Student: The target is a phage-related integrase from the Burkholderia cepacia complex.

Target sequence: MATPIVSKTARDKLPPRREPYFARVQSGLYVGFRKLAEGDGTWIARRRNEAGKQEYKALGTLPSFDDAVKATLEWSKAADAVDVRTELTH

Starting nanobody, numbered sequentially along the chain: QVQLQESGGGLVQAGGSLRLSCAASRSISIFYALNWYRQPPGMQRELVATILSGGLTLYADSVKGRFTISRDRARNTVYLQMNSLKPEDTGVYYCNAYRSGEVSDDAREYWGQGTQVTVSS

Computed backbone of the complex, before any changes:
């Protein structure tokens, strides 16, 4: 077993489709890989915000799953800081 | 099924060190993400450190430079080395892991029972 987007070999075997293939990296936080018919595919981050809605961030082309997870966590951390600041500042 | 068991918590003076261990009942190579969380008294659980299947490590800003996550595949164990401990590091520390299922959105999540860390001033 392996997450289908973790290794390049696994990603290369994925069928192309419109929807990204997601892996959960935290509660409510996902990294996705959009497999294209041609090219290397693209990465996307998805988070559930405090209102319960999905937010997305295009990550572009990154060389690895680990890089995409790092970008996802950095994006989520920045978004959490804004949410916390908004609540605290009134 | 996968079980995670933390150990190594305790009472320590500020400035001290502890090493937490998280033993897995199966090979840790099945996980694409291994995490330490902590829950301070009366507060929400927060991510402390992550180690990914490719070896990348990530840390919360509050622990960066003081804490180190590592793994030992031979022992199926994840570690959190905690140095220069502060009273604000007090809390219950949880090991957490994600394993992929057949569908990527259905990744299985596993939690340990937690180990208490108390840092006295």
């Amino acid at each position: 077993m392996a997450t289908p987007i973790v290794s390049k070999t696994a990603r290369d075997k994925l069928p192309p489709r419109r929807e990204p293939y997601f892996a959960r990296v935290q509660s409510g936080l996902y990294v996705g890989f959009r497999k294209l018919a041609e090219g290397d595919g693209t990465w996307i981050a998805r988070r559930r915000n405090e209102a319960g809605k999905q937010e997305y961030k295009a990550l572009g082309t990154l060389p690895s799953f680990d890089d995409a997870v790092k970008a996802t966590l950095e994006w989520s951390k920045a978004a959490d800081a804004v949410d916390v600041r908004t609540e605290l500042t009134h | 099924q996968v079980q995670l068991q933390e150990s190594g918590g305790g009472l320590v003076q500020a400035g001290g060190s502890l090493r937490l261990s998280c033993a897995a009942s199966r090979s840790i190579s099945i996980f694409y993400a291994l995490n330490w969380y902590r829950q301070p008294p009366g507060m929400q659980r927060e991510l402390v450190a992550t180690i990914l299947s490719g070896g990348l490590t990530l840390y919360a800003d509050s622990v960066k430079g003081r804490f180190t996550i590592s793994r030992d595949r031979a022992r199926n164990t994840v570690y959190l080395q905690m140095n220069s401990l502060k009273p604000e590091d007090t809390g219950v520390y949880y090991c957490n892991a994600y394993r992929s299922g057949e569908v990527s959105d259905d990744a299985r999540e596993y939690w340990g029972q937690g180990t208490q860390v108390t840092v006295s001033s």

Tutor: All structures and binding effects here are computed predictions, with no experimental measurements behind them.

Student: What is the impact of the binder changes V103D+A107G on binding strength?

Tutor: Predicted binding strength increases, and this variant becomes the reference. In CDR3, V103 has no steady contact, while D103 grazes target M1. Position 107 brushes target R24 either way. Binder K64 also ceases to sit near the like-charged target K77. These small differences don't clearly explain the gain.

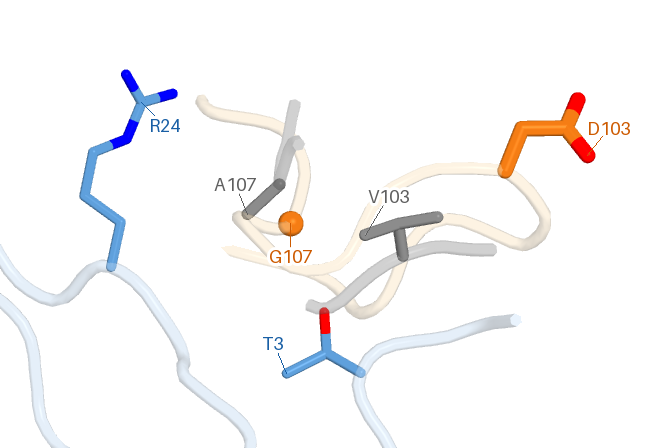
V103D+A107G near target T3 and R24, with old side chains gray, new ones orange and target residues blue. The close-ups each come from a single predicted structure, whose polar contacts are dashed; the text follows the consensus of the predictions, so the two can differ.

Student: Could L56I+Y98R weaken the interaction?

Tutor: Yes, it likely weakens it greatly, so the reference stays. L56 in CDR2 rests against target D66 and K70, and Y98 in CDR3 against target R24, V25 and Q26. The variant has no reliable pose. Arginine may be repelled by R24, though isoleucine's branching could also interfere.

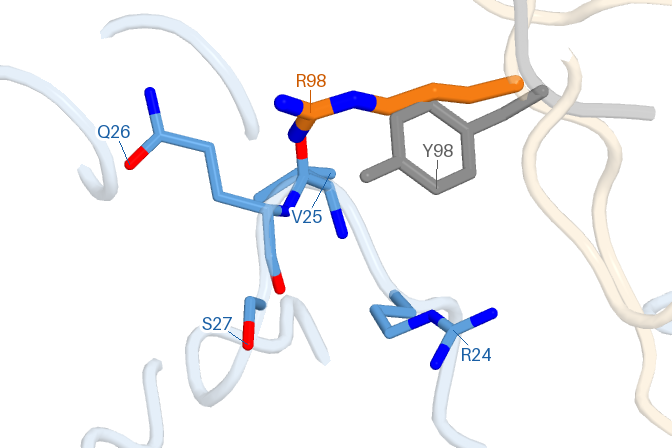
Y98R laid onto the reference pose, beside target R24, V25 and Q26.

Student: What would you expect Y98R+G107A to do?

Tutor: Probably weaken binding severely, and again the model cannot place the binder with confidence. Alanine at 107, beside target R24, was compatible with the starting pose. Suspicion therefore falls on replacing the Y98 ring with a positive charge.

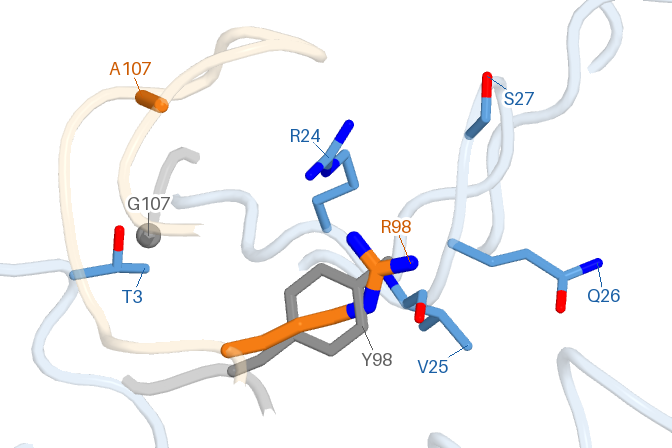
Y98R+G107A with target T3, R24, V25 and Q26.

Student: Does S53A+L56P enhance binding?

Tutor: No, it reduces predicted binding, and the pose becomes uncertain. In CDR2, S53 only skims target V6, F65 and D66, but L56 hydrogen-bonds to D66 through its backbone. Proline lacks an amide hydrogen and restricts the loop's shape, so it plausibly disrupts that grip.

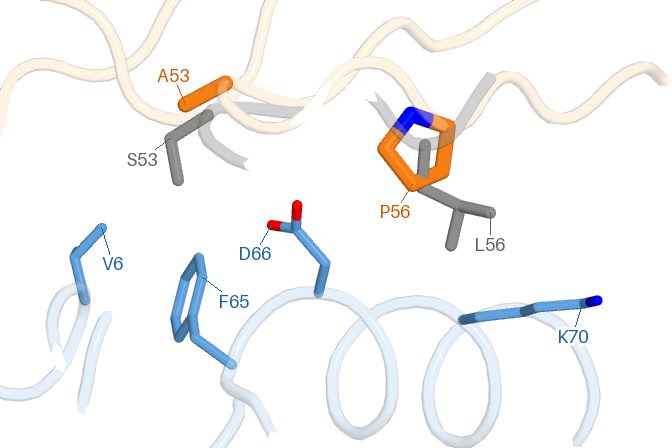
S53A+L56P with target V6, F65, D66 and K70.

Student: How does R99E+D105E affect binding strength?

Tutor: Computed binding strength increases, and both changes join the reference. CDR3 position 99 has no steady contact before or after. D105 only grazes target M1, F22 and A23, whereas E105 lies against target F22 and Y30, forms a salt bridge with R46 and pairs backbone to backbone with R24. Glutamate's extra reach seems useful, although the charge reversal at 99 may contribute.

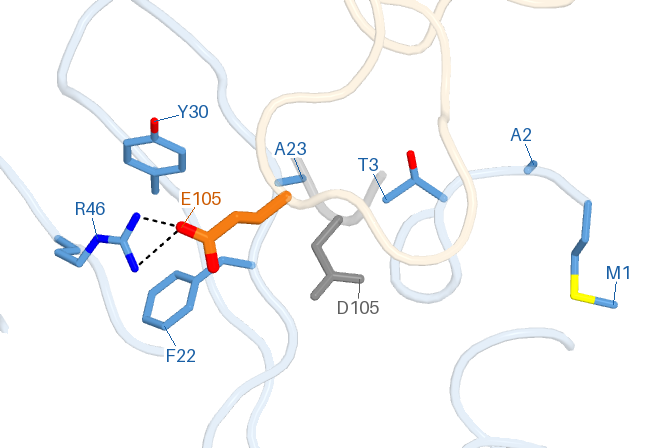
D105E with target F22, A23, Y30 and R46.

Student: Could G54V+G101L weaken the interaction?

Tutor: Yes, it likely weakens it sharply, leaving no dependable pose. Both glycines make backbone hydrogen bonds, G54 in CDR2 to target D66 and G101 in CDR3 to target T3. Branched side chains may crowd or reshape these loops, but either change could be responsible.

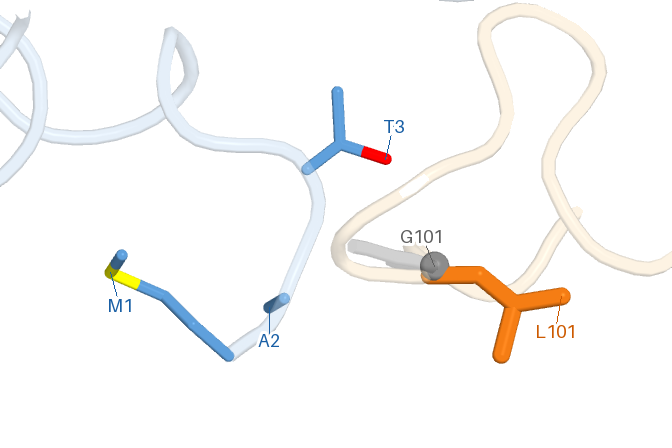
G101L beside target M1, A2 and T3.

Student: What would you expect from Y98Q?

Tutor: Probably much weaker binding, with no trustworthy pose. This single change shows that position 98 matters. Tyrosine covers target R24, V25 and Q26, and a flexible, polar glutamine presumably cannot replace its nonpolar surface, even without adding positive charge.

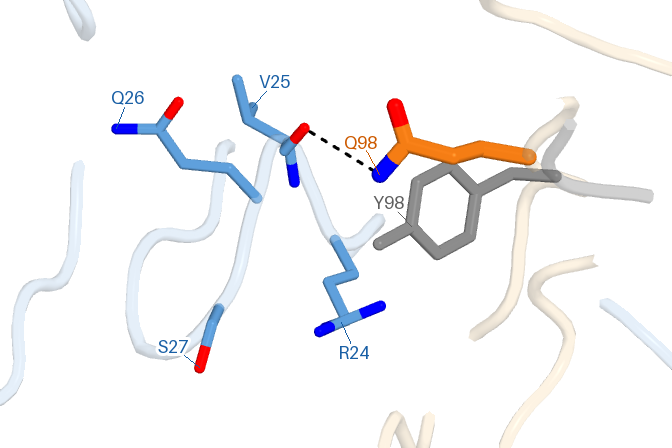
Y98Q beside target R24, V25 and Q26.

Student: Does Y32K+S53N enhance binding?

Tutor: No, predicted binding falls steeply, and no clear pose emerges. Y32 in CDR1 nestles against target V6, A23 and F65 and hydrogen-bonds to the backbone of R24. Lysine would bring a charge into that hydrophobic patch. That seems likelier to hurt than altering the lightly engaged S53, though the effects aren't separated.

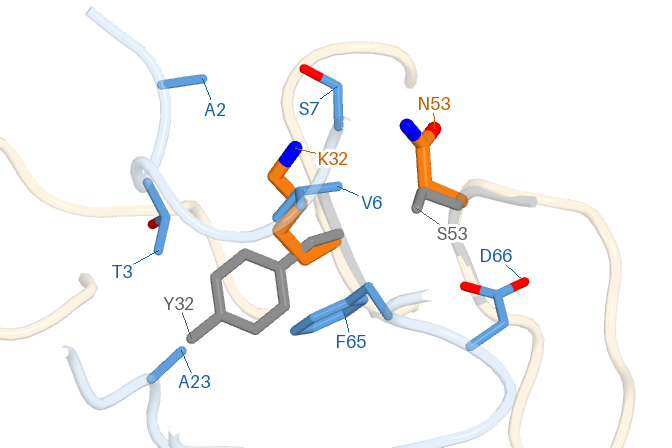
Y32K+S53N laid onto the reference pose, near target V6, A23, F65 and D66.

Student: What is the impact of G55V+S100H?

Tutor: Modelled binding strength decreases greatly, and the binder's placement is unresolved. The G55 backbone hydrogen-bonds to target D66. S100 in CDR3 tucks against target A2 and T3, hydrogen-bonding to the backbone and side chain of T3. Both small residues sit close to the target, so larger replacements may not fit.

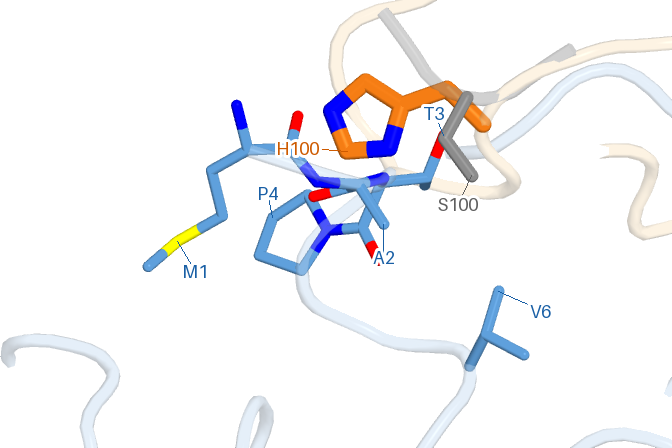
S100H laid onto the reference pose, near target A2, T3 and P4.

Student: Could S53Y+G54I weaken the interaction?

Tutor: Yes, it likely weakens it drastically, with no credible pose. Tyrosine adds bulk where S53 skims target V6, F65 and D66. Isoleucine, like valine earlier, branches right beside the backbone at 54, which could disturb the hydrogen bond to D66.

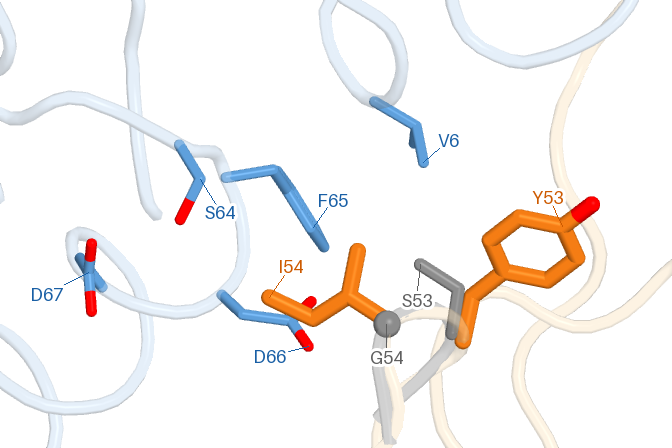
S53Y+G54I laid onto the reference pose, near target V6, F65 and D66.

Student: What would you expect L56G to do?

Tutor: Probably weaken binding. Leucine leans on target D66 and K70 and makes a backbone hydrogen bond to D66, whereas glycine merely brushes D66. Binder L58 gains contact with target L73, apparently too little to compensate. The leucine side chain may both cover the target helix and steady its own loop.

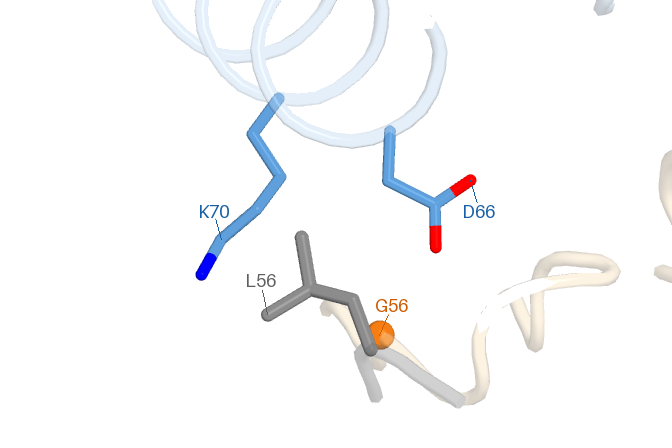
L56G beside target D66 and K70.

Student: Does Y98D+E109D enhance binding?

Tutor: No, it is predicted to reduce it. D98 trades tyrosine's packing for a salt bridge with target R24, and CDR3 position 109 keeps its own bridge to R24. The pose shifts: binder L52 and L56 pick up target F65 and V69 respectively, but G54 and G55 lose their hydrogen bonds to D66. Extra charge pairing seems not to repay those losses.

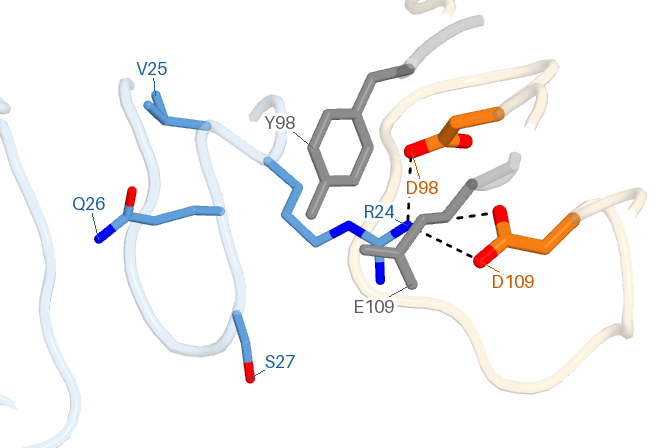
Y98D+E109D beside target R24, V25 and Q26.

Student: How does G54R+Y98L affect binding strength?

Tutor: Predicted binding is essentially unaffected, so the reference stays. R54 keeps the backbone hydrogen bond to target D66 and also lies against it, so glycine is not indispensable there. L98 retains only target V25. Binder G55 and L56 lose their hydrogen bonds to D66, and Y32 loses target A23. Gains and losses may cancel.

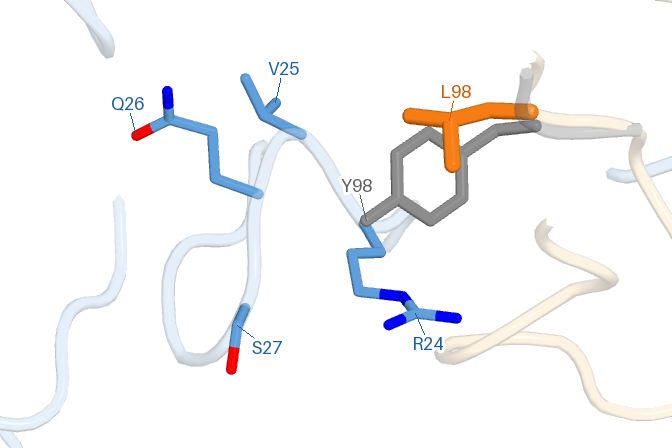
Y98L beside target R24, V25 and Q26.

Student: Could Y98L+R108P weaken the interaction?

Tutor: Unlikely; it should strengthen it, and this becomes the reference. L98 again contacts only target V25, and Y32 again loses A23. P108 grazes target R24, where R108 had no steady contact. More tellingly, binder D106 gains a salt bridge with R24 and contact with target Y30, while the G107 backbone hydrogen-bonds to R24. Proline may shape CDR3 favorably and leucine may leave it room, but neither is isolated.

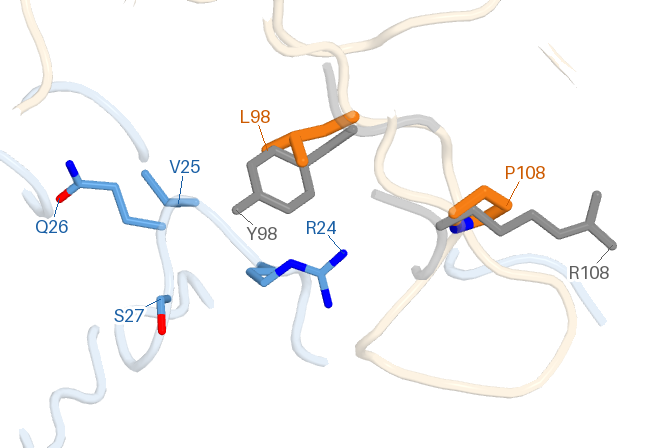
Y98L+R108P beside target R24, V25 and Q26.

Student: What would you expect from E102D?

Tutor: Probably little or nothing, and it isn't carried forward. E102 in CDR3 rests on target M1, while the shorter D102 hydrogen-bonds to the M1 backbone. The charge is preserved, and one modest contact at the chain's tip replaces another.

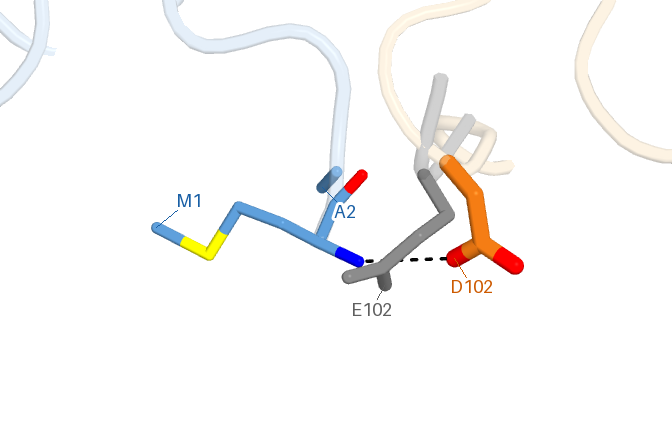
E102D beside target M1 and A2.

Student: Does L98H enhance binding?

Tutor: No, computed binding drops sharply, and the pose is no longer reliable. Leucine offers target V25 a hydrophobic partner, and histidine's ring is much more polar. With arginine, glutamine and aspartate also appearing in poorer variants, position 98 seems to need a substantial nonpolar surface.

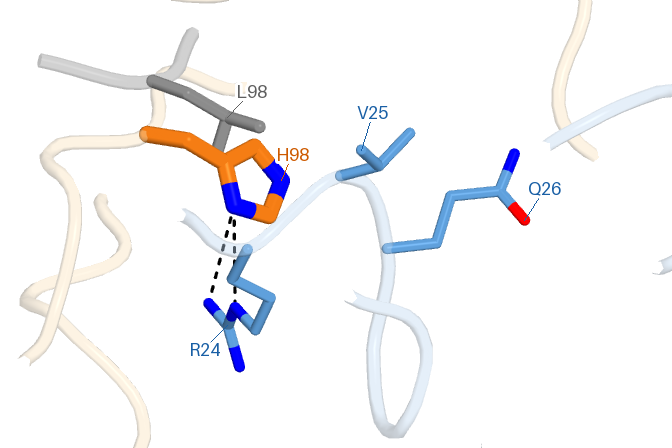
L98H beside target R24, V25 and Q26.

Student: What is the impact of L52N+L56D?

Tutor: Predicted binding strength decreases greatly, with no convincing pose. In CDR2, L52 covers target D66 and V69, and L56 covers D66 and K70. Both become shorter and polar, which probably strips hydrophobic cover from the helix. Aspartate could also be repelled by D66.

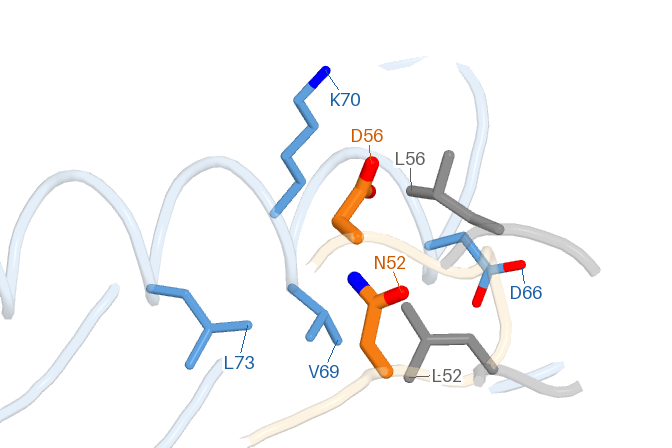
L52N+L56D with target D66, V69, K70 and L73.

Student: Could E102K+E105A weaken the interaction?

Tutor: Yes, it likely weakens it. K102 rests on target M1 just as glutamate does. A105 keeps target F22 but loses Y30, the R46 salt bridge and the backbone pairing with R24, while binder Y32 regains target A23. The losses at 105 are the likelier cause, though the charge reversal at 102 may matter too.

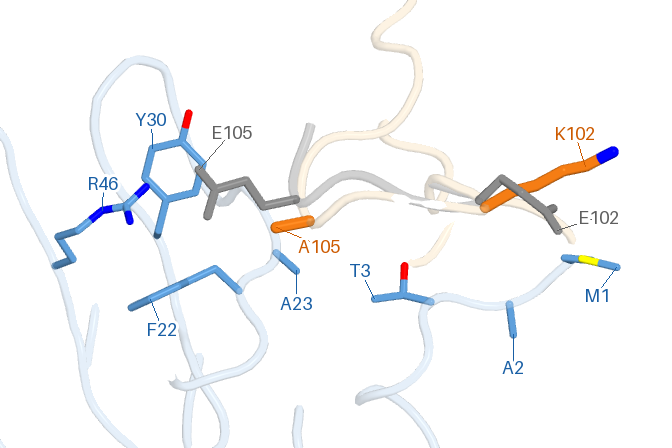
E102K+E105A with target M1, F22, Y30 and R46.

Student: What would you expect L58Y to do?

Tutor: Probably strengthen binding, and it joins the reference. L58 in CDR2 contacts target K70, whereas tyrosine lies against L73 and E74, further along the helix. Binder L56 also gains contact with target D67, and framework D61 with target K77. The broad ring seems to seat this side of the nanobody more fully.

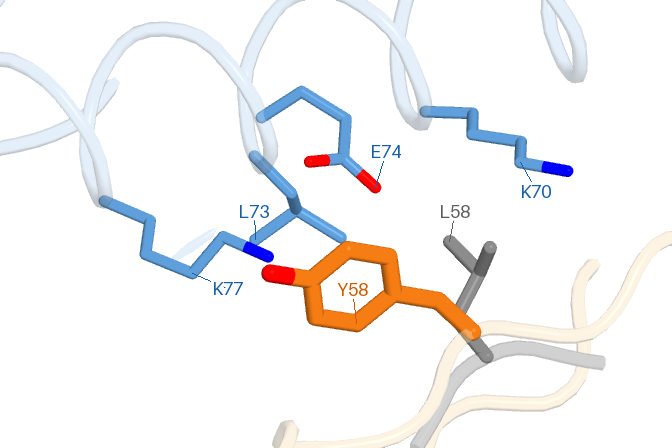
L58Y with target K70, L73, E74 and K77.

Student: Which design comes out best overall?

Tutor: The one carrying L58Y+Y98L+R99E+V103D+D105E+A107G+R108P. Its predicted binding is far better than the starting design's, and its modelled interface is confident.

Final sequence: QVQLQESGGGLVQAGGSLRLSCAASRSISIFYALNWYRQPPGMQRELVATILSGGLTYYADSVKGRFTISRDRARNTVYLQMNSLKPEDTGVYYCNALESGEDSEDGPEYWGQGTQVTVSS

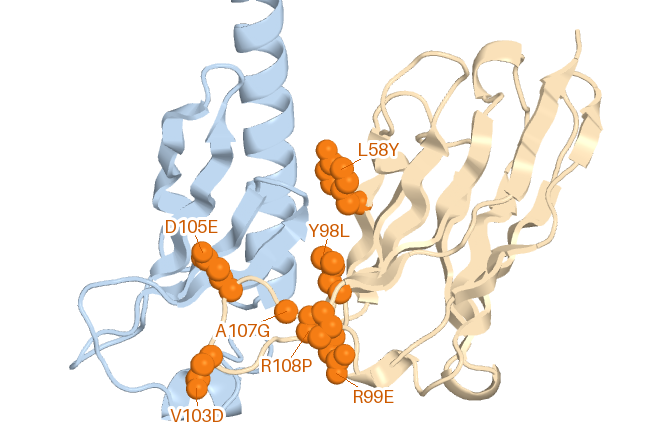
The final complex, with the target pale blue, the binder pale orange and side chains that differ from the start as orange spheres.

Student: What does this target want from a binder?

Tutor: The predictions favor holding two neighboring surfaces. On the target helix, binder L52 and L56 supply hydrophobic packing, the backbone of 54 to 56 hydrogen-bonds to target D66, and an aromatic ring at 58 covers target L73 and E74. Binder D61 pairs with target K77. Between the surfaces, binder Y32 meets target V6, F65 and the R24 backbone.

On the target strands, the predictions favor leucine or tyrosine at binder position 98 against target V25, and an acidic CDR3. Binder E105 reaches target R46, while D106 and E109 pair with target R24, in a loop carrying G107 and P108. Binder position 102 accepts either acid.

They argue against strongly polar or charged residues at 98, and against trimming L56 to glycine. With less certainty, because these changes come in pairs, they also disfavor shortening E105, lysine at 32, polar replacements for the CDR2 leucines, proline at 56, valine or isoleucine in place of the CDR2 glycines, and added bulk at 100 or 101.